# Nanobody variants against the HTH-type transcriptional repressor YvoA

Target, YvoA from Synergistota: MRSLDRESPVPLYYQLKEILLGMVDDGDLAPGDLVPSERDICDRFSISRMTASKAVSALVDEGVFRRERGRGTFVSYPKTTCTSSSLTGFTENIRAAGLAATTEILSFEEEEASRAIRESLQLSHRESAVFNILRLRYVDGEPFSLENVWAPKCRFPGFSRDMLEGRSLYALMRERFGMKLTHASQTIEPVLCSDFEARNLDVDSGTPVLLFRRVAYAEPMIPVEYSKCIYRGKRFKYEISFGI

Starting nanobody: DVQLVESGGGLVQAGGSLRLSCAASGFTFSDFTMYWGRQAPGKGREWVSGINPNGVLKAYASSVKGRFTISRDNAKNTLYLQMNNLKPEDTALYYCAKLSTTYPSRNPYNYLGYWGQGTQVTVSS

Predicted structure:
């Protein structure tokens, strides 16, 4: 669809959105390119300013375009792809691309596990103490994900905030605690950001995001981590490949 | 009280197959990771296989991978082990086990705290 069809039941702004997206997909607009002004778009497609603005704004909202105040609208770089082994692969991919991947520990507490956490980690009432760790991950200086982790205290003797600072939790599990992570069970669902999540991710409250819930297992199938991770939807896609 | 009762063992020729069962009672079976372990004559107990509560994730010791299949039926509170292409070195007393949440040491293999009486598997050459 490289031209508008005014007789189509599809709204003109949506048709234009798909044309512009097709230009990005085809390489006619490359990452970092200046997108034609709304005036240029209006002239080229013989449409109202409102229609052009709506189409461009939709692509900004989807993360395809990025507005830079006083400079115009630019084509964004592609979303970061995460795979089934994603945390280690994601961090490594970001650093390999020359982008800064940083992490801030917002909270590191010991607490008694709620029933849901205790059941997910298969803990007894007597040994239900957990570390609850909240981390904010940044890519290229911008918030990317908010991770909430519960790790059973009985399986992490001597674990502390200082050990985790600047380190991969999975690397610590392997290197410090002798855990061979072998399996994970994960669900993924769309949710709306809470006020707290929105402030930390620098998005509007109620913005759709992906919530990942995961239980990680160490050999021999011992649950060692329950996590809830919220990803900023404009910056993230999750890729799964499998045989049938 | 937790009770685990194994069955289905026996004498089988090398290359043959057996299916073990473990009937579980005294706990909410569907809430726990379940395991098969074995103990050969004159040797310590060896972990064989594990399966998570919903049955989707399964793990195997390298010595049995590709030959054994663990499964569970949560409606029947029953754990299974399908053993194919059996070898003489598979001869052992086979136990099912439930993940223990009471753990006095940091060794991950000690999390297998509740065992049944076992069922004998003997594989002849």
């Amino acid at each position: 669809m490289r031209s508008l069809d005014r007789e189509s039941p599809v709204p003109l702004y949506y048709q234009l959105k798909e044309i512009l997206l097709g230009m990005v997909d085809d390489g006619d607009l490359a990452p970092g390119d200046l997108v034609p002004s709304e005036r240029d778009i209006c002239d080229r497609f013989s449409i109202s300013r409102m229609t052009a603005s709506k189409a461009v704004s939709a692509l900004v909202d989807e993360g395809v375009f990025r507005r830079e105040r006083g400079r115009g609208t630019f084509v964004s770089y592609p979303k970061t792809t995460c795979t089934s082994s994603s945390l280690t692969g994601f961090t490594e991919n970001i650093r390999a691309a020359g982008l800064a991947a940083t992490t801030e520990i917002l909270s590191f507490e010991e607490e008694e596990a709620s029933r849901a956490i205790r059941e997910s980690l298969q803990l007894s009432h007597r040994e239900s103490a957990v570390f609850n760790i909240l981390r904010l991950r940044y890519v290229d200086g911008e918030p990317f994900s908010l991770e909430n982790v519960w790790a059973p205290k009985c399986r992490f003797p001597g674990f502390s905030r200082d050990m985790l600072e600047g380190r991969s939790l999975y690397a610590l599990m392997r290197e410090r605690f002798g855990m061979k992570l072998t399996h994970a069970s994960q669900t993924i669902e769309p949710v709306l950001c809470s006020d707290f999540e929105a402030r930390n991710l620098d998005v509007d409250s109620g913005t759709p995001v992906l919530l990942f819930r995961r239980v990680a297992y160490a050999e021999p199938m011992i649950p060692v981590e329950y996590s809830k991770c919220i990803y900023r939807g404009k910056r993230f896609k999750y890729e799964i490949s499998f045989g049938i | 009280d937790v009770q685990l009762v194994e069955s289905g063992g026996g004498l089988v020729q090398a290359g043959g197959s057996l299916r073990l069962s473990c009937a579980a009672s005294g706990f909410t079976f569907s809430d726990f990771t379940m395991y098969w372990g074995r103990q050969a004559p004159g040797k310590g107990r060896e972990w064989v296989s594990g399966i998570n509560p919903n049955g989707v994730l399964k793990a195997y010791a390298s010595s049995v991978k590709g030959r054994f299949t663990i499964s569970r039926d949560n409606a029947k509170n029953t754990l299974y082990l399908q053993m194919n292409n059996l070898k003489p070195e598979d001869t052992a007393l086979y136990y099912c086990a439930k993940l223990s949440t009471t753990y006095p040491s940091r060794n991950p293999y000690n999390y297998l705290g509740y065992w049944g009486q076992g069922t004998q598997v003997t594989v002849s050459s």

All structures here are computed, so every effect on binding is a prediction rather than a measurement.

## 1. Y103F

The starting nanobody is the first reference. Its CDR3 residue Tyr103 (numbering each chain sequentially) has no stable target contact. Is Y103F likely to hurt the interaction?

No, predicted binding stays about the same, and the reference stands. Phe103 also finds no steady partner, which may explain why the hydroxyl is dispensable here. Binder Arg106 gains contacts with target Arg176 and Phe177, without evident benefit.

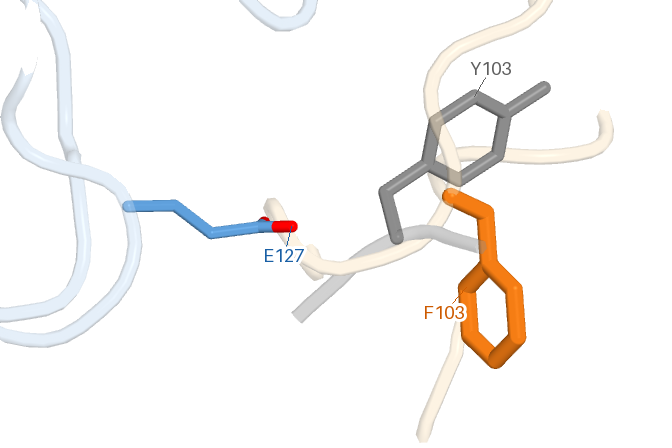
Y103F near target Glu127, with the old side chain gray, the new one orange and target residues blue. The close-ups each come from a single predicted structure, whose polar contacts are dashed; a bond that most other predictions lack is treated as absent in the text.

## 2. Y35K and A59W

In CDR1, Tyr35 hydrogen-bonds to the backbone of target Pro220 and Met221 and rests against that proline. CDR2's Ala59 contacts Met221. Would Y35K with A59W count as affinity maturation?

No, predicted affinity erodes sharply, and the pair is dropped. The variant has no reliable binding pose. Burying a charge or crowding in a tryptophan could each be responsible.

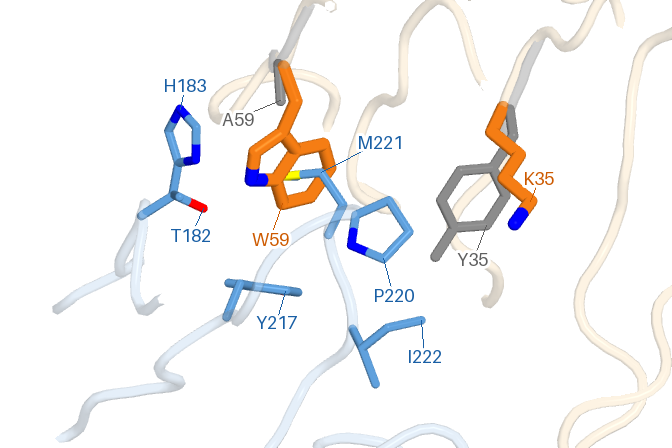
Y35K and A59W laid onto the reference pose, near target His183, Tyr217, Pro220 and Met221.

## 3. G50M and I51L

CDR2 residues Gly50 and Ile51 only graze target Met221. Is the G50M/I51L variant expected to bind less well than the reference?

Yes, far less well, so neither substitution stays. No convincing complex emerges. Methionine may need more room than glycine leaves, but its effect cannot be separated from leucine's.

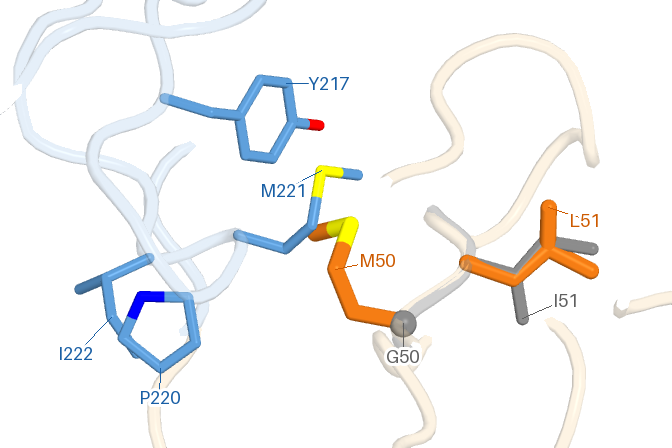
G50M and I51L laid onto the reference pose, near target Tyr217, Pro220, Met221 and Ile222.

## 4. P108N

Pro108 in CDR3 brushes target Glu219 and Pro220. What is the predicted binding outcome of P108N?

No meaningful shift, so proline stays. Asn108 makes no lasting target contact, suggesting that the ring's light touch contributes little.

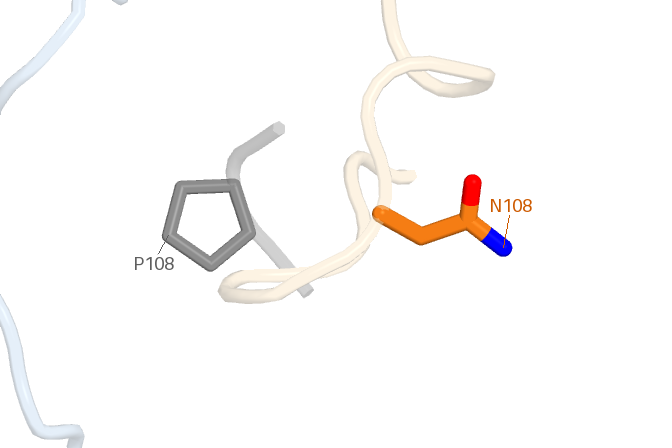
P108N, with the old binder laid onto the new pose and no target residue close enough to draw.

## 5. Y111G

CDR3's Tyr111 lies against target Arg155 and Ile222. Would Y111G be a gain or a loss for binding?

Neither, by prediction, and the reference is unchanged. Glycine gives up both contacts, while binder Tyr109 settles against target Glu219. That may compensate, or Tyr111 may simply add little.

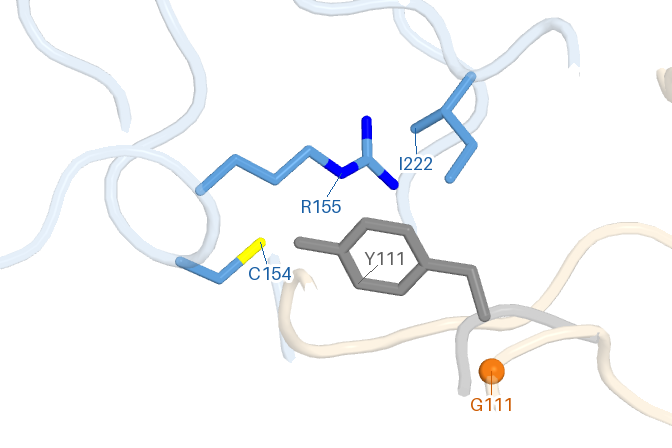
Y111G beside target Cys154, Arg155 and Ile222.

## 6. G50P

Binder Gly50 scarcely reaches target Met221. Is G50P likely to harm the interaction?

No, modelled binding holds roughly level, and glycine is retained. Pro50 presses against Met221, but binder Ala59 loses its contact with that residue, so the two effects may cancel.

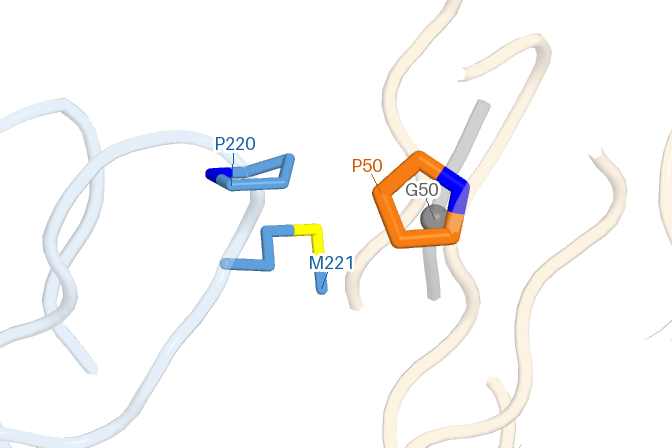
G50P beside target Pro220 and Met221.

## 7. Y35P

Binder Tyr35 holds target Pro220 and Met221 through hydrogen bonds to their backbone. Would Y35P be an affinity-maturing substitution?

No, predicted affinity falls steeply, and tyrosine stays. The variant cannot be placed on the target with confidence. Proline removes both ring and hydroxyl, and may also distort the binder's backbone.

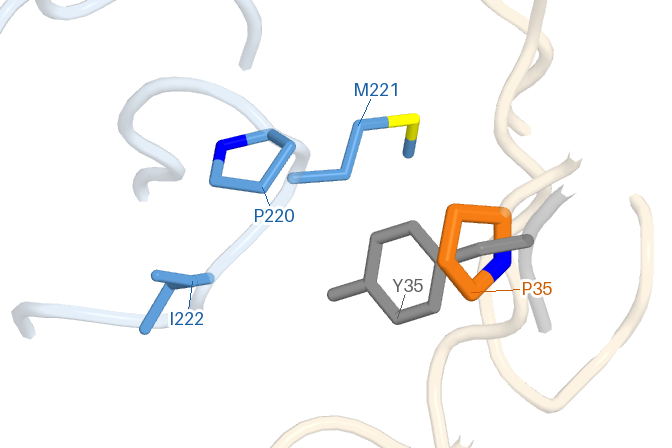
Y35P with target Pro220, Met221 and Ile222.

## 8. D31L and T33N

In CDR1, Asp31 sits near the similarly negative target Glu119, while Thr33 hydrogen-bonds to target Gln122 through backbone and side chain. Does the D31L/T33N variant bind less well than the reference?

No, it is predicted to bind better and becomes the reference. Leu31 and Asn33 both make backbone hydrogen bonds to Gln122, and Asn33 also leans against it, although binder Tyr35 loses its bond to target Pro220. Relief of charge repulsion is a plausible reason, but neither substitution is tested alone.

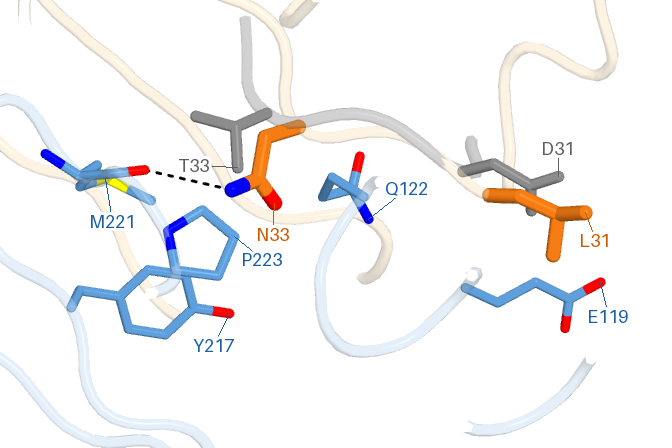
D31L and T33N with target Glu119, Gln122 and Met221.

## 9. L57E and L99F

CDR2's Leu57 covers target His183, Tyr217 and Met221, and CDR3's Leu99 meets target Gln122, Ile222 and Pro223. What happens to binding with L57E and L99F?

A large predicted reduction, so the reference stands. No dependable pose is found. Glutamate may be costly to bury on a largely nonpolar patch, though this pair alone cannot clear phenylalanine.

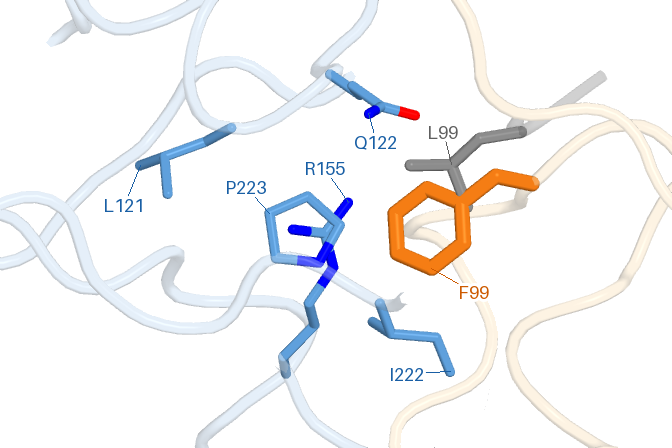
L99F among target Gln122, Ile222 and Pro223.

## 10. F32L and T102D

Phe32 in CDR1 lightly touches target Gln122, as Thr102 in CDR3 does target Glu127. Would F32L with T102D be a gain or a loss for binding?

A predicted gain, and both pass into the reference. Leu32 and Asp102 keep the same marginal contacts, which leave the improvement unexplained.

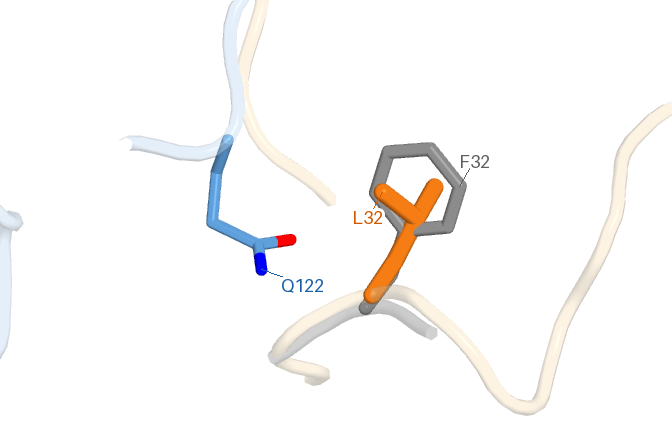
F32L beside target Gln122.

## 11. Y35F and Y111F

Binder Tyr35 now rests on target Met221 and hydrogen-bonds to its backbone, while binder Tyr111 contacts target Arg155 and Ile222. Are Y35F and Y111F likely to hurt the interaction?

Yes, predicted binding weakens, and both tyrosines stay. Phe35 still touches Met221 but loses the hydrogen bond, and Phe111 trades Arg155 for target Pro220. Binder Leu31 and Tyr109 also lose hydrogen bonds, while Asn33 gains some. Since position 111 tolerates glycine in an earlier background, the missing hydroxyl at 35 is the likelier cause.

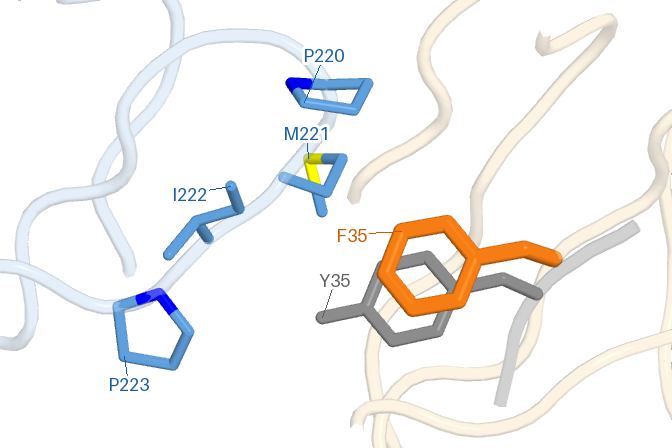
Y35F beside target Pro220, Met221, Ile222 and Pro223.

## 12. A59H and L99T

Binder Ala59 sits against target His183 and Met221, and binder Leu99 against target Gln122 and Pro223. Would A59H with L99T mature affinity?

No, computed affinity drops greatly, and neither is kept. His59 retains alanine's partners, but Thr99 no longer reaches Pro223. Among other shifts, binder Leu57 loses Met221. A smaller, more polar residue at 99 may underfill its site, or histidine may crowd its neighbors.

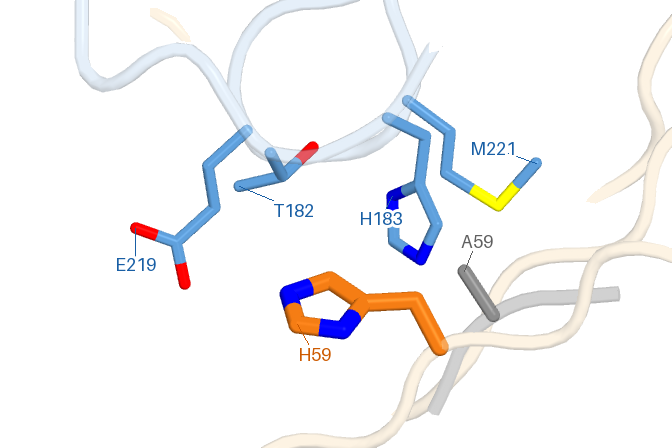
A59H near target Thr182, His183, Glu219 and Met221.

## 13. L99F

Binder Leu99 touches target Gln122 and Pro223. Does the variant carrying L99F alone bind less well than the reference?

No, it is expected to bind better and takes over as reference. Phe99 keeps both partners and adds target Ile222, suggesting that the larger ring fills the site more fully. Binder Asn33 gains hydrogen bonds to target Gln122 and the Met221 backbone, while binder Leu31 loses its bond to Gln122. This points to L57E as the problem in variant 9, although the backgrounds differ.

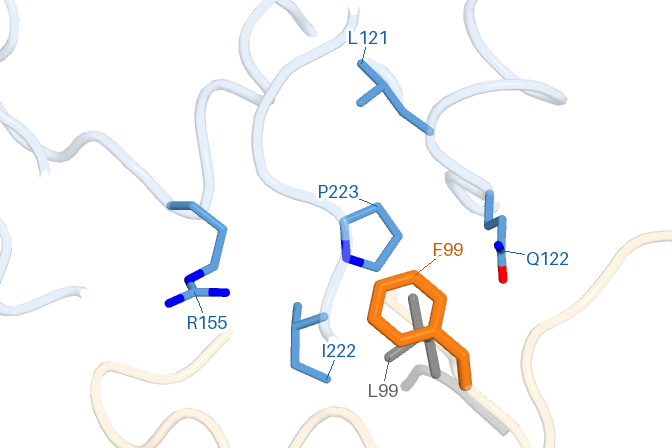
L99F with target Leu121, Gln122, Arg155, Ile222 and Pro223.

## 14. F99P and R106Y

Binder Phe99 spans target Gln122, Ile222 and Pro223, while CDR3's Arg106 just skims target Pro157. What is the binding outcome of F99P with R106Y?

A large predicted reduction, and the pair is discarded. Tyr106 meets target Arg155, but Pro99 retains only a faint contact with Gln122. Binder Thr101 and Pro104 lose target Cys154, and binder Asp102 loses its hydrogen bond to target Ser124. Proline may both vacate the site and reshape CDR3, though it is not tested alone.

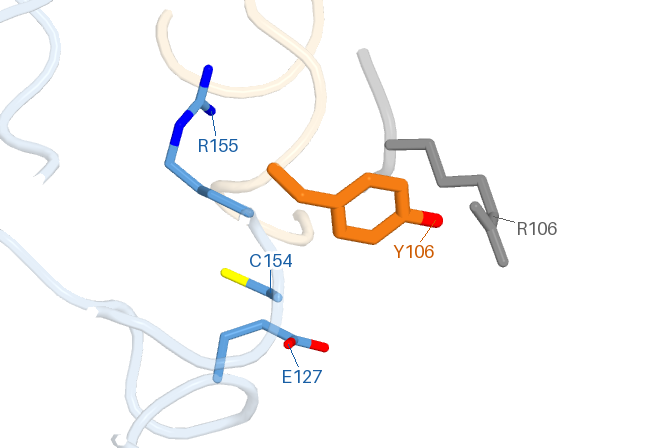
R106Y near target Glu127, Cys154 and Arg155, with the old binder laid onto the new pose.

## 15. L32F and T101N

Binder Leu32 rests on target Gln122. CDR3's Thr101 contacts target Leu123 and Cys154, and hydrogen-bonds to the side chain of target Ser124 and the backbone of Ser124 and Glu127. Would L32F with T101N be a gain or a loss?

A gain in predicted binding, and both are kept. Phe32 and Asn101 preserve the same contacts, so these do not explain the result. A closer fit at either position is possible.

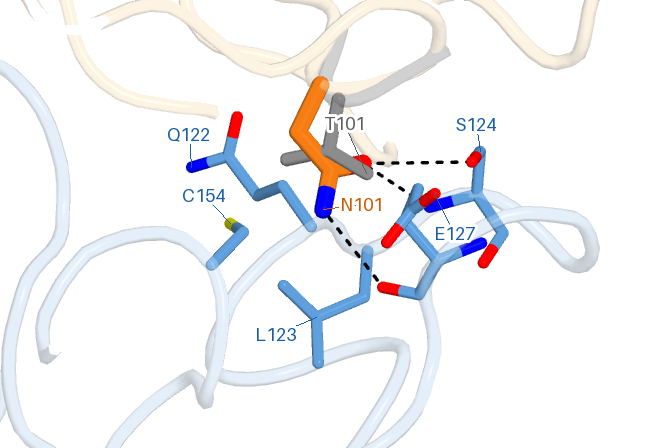
T101N among target Leu123, Ser124, Glu127 and Cys154.

## What the predictions favor

Variant 15 is the best overall, with far better predicted binding than the start. It carries D31L, T33N, L99F, T101N and T102D, with position 32 back at phenylalanine.

Final nanobody: DVQLVESGGGLVQAGGSLRLSCAASGFTFSLFNMYWGRQAPGKGREWVSGINPNGVLKAYASSVKGRFTISRDNAKNTLYLQMNNLKPEDTALYYCAKFSNDYPSRNPYNYLGYWGQGTQVTVSS

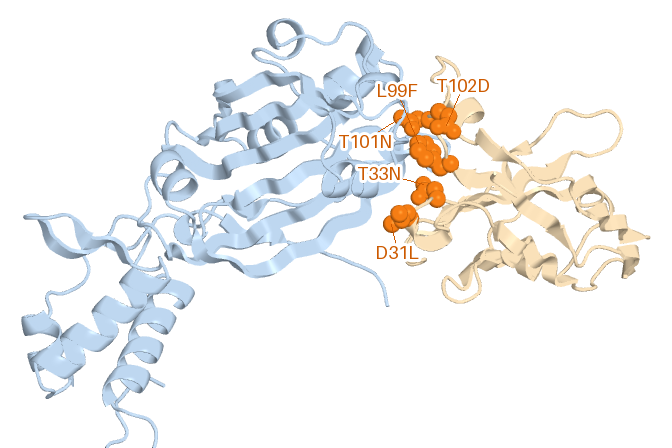
The final complex, with the target pale blue, the binder pale orange and side chains that differ from the start as orange spheres.

Around target residues 217–223, the predictions favor nonpolar packing secured by hydrogen bonds to the backbone. The binder supplies an aromatic ring with a hydroxyl at 35, tryptophan at framework position 47, leucine at 57 and a large hydrophobic side chain at 99, where phenylalanine does best among those tried.

Along the target loop from Gln122 to Glu127, they favor polar partners, here binder Asn33, Asn101 and Asp102. An uncharged residue at binder position 31 appears to suit the nearby target Glu119. These preferences all come from paired substitutions.

The predictions argue against replacing binder Tyr35 and, less certainly because the substitutions are paired, against negative charge at 57, bulky residues at 50 or 59, and threonine or proline at 99.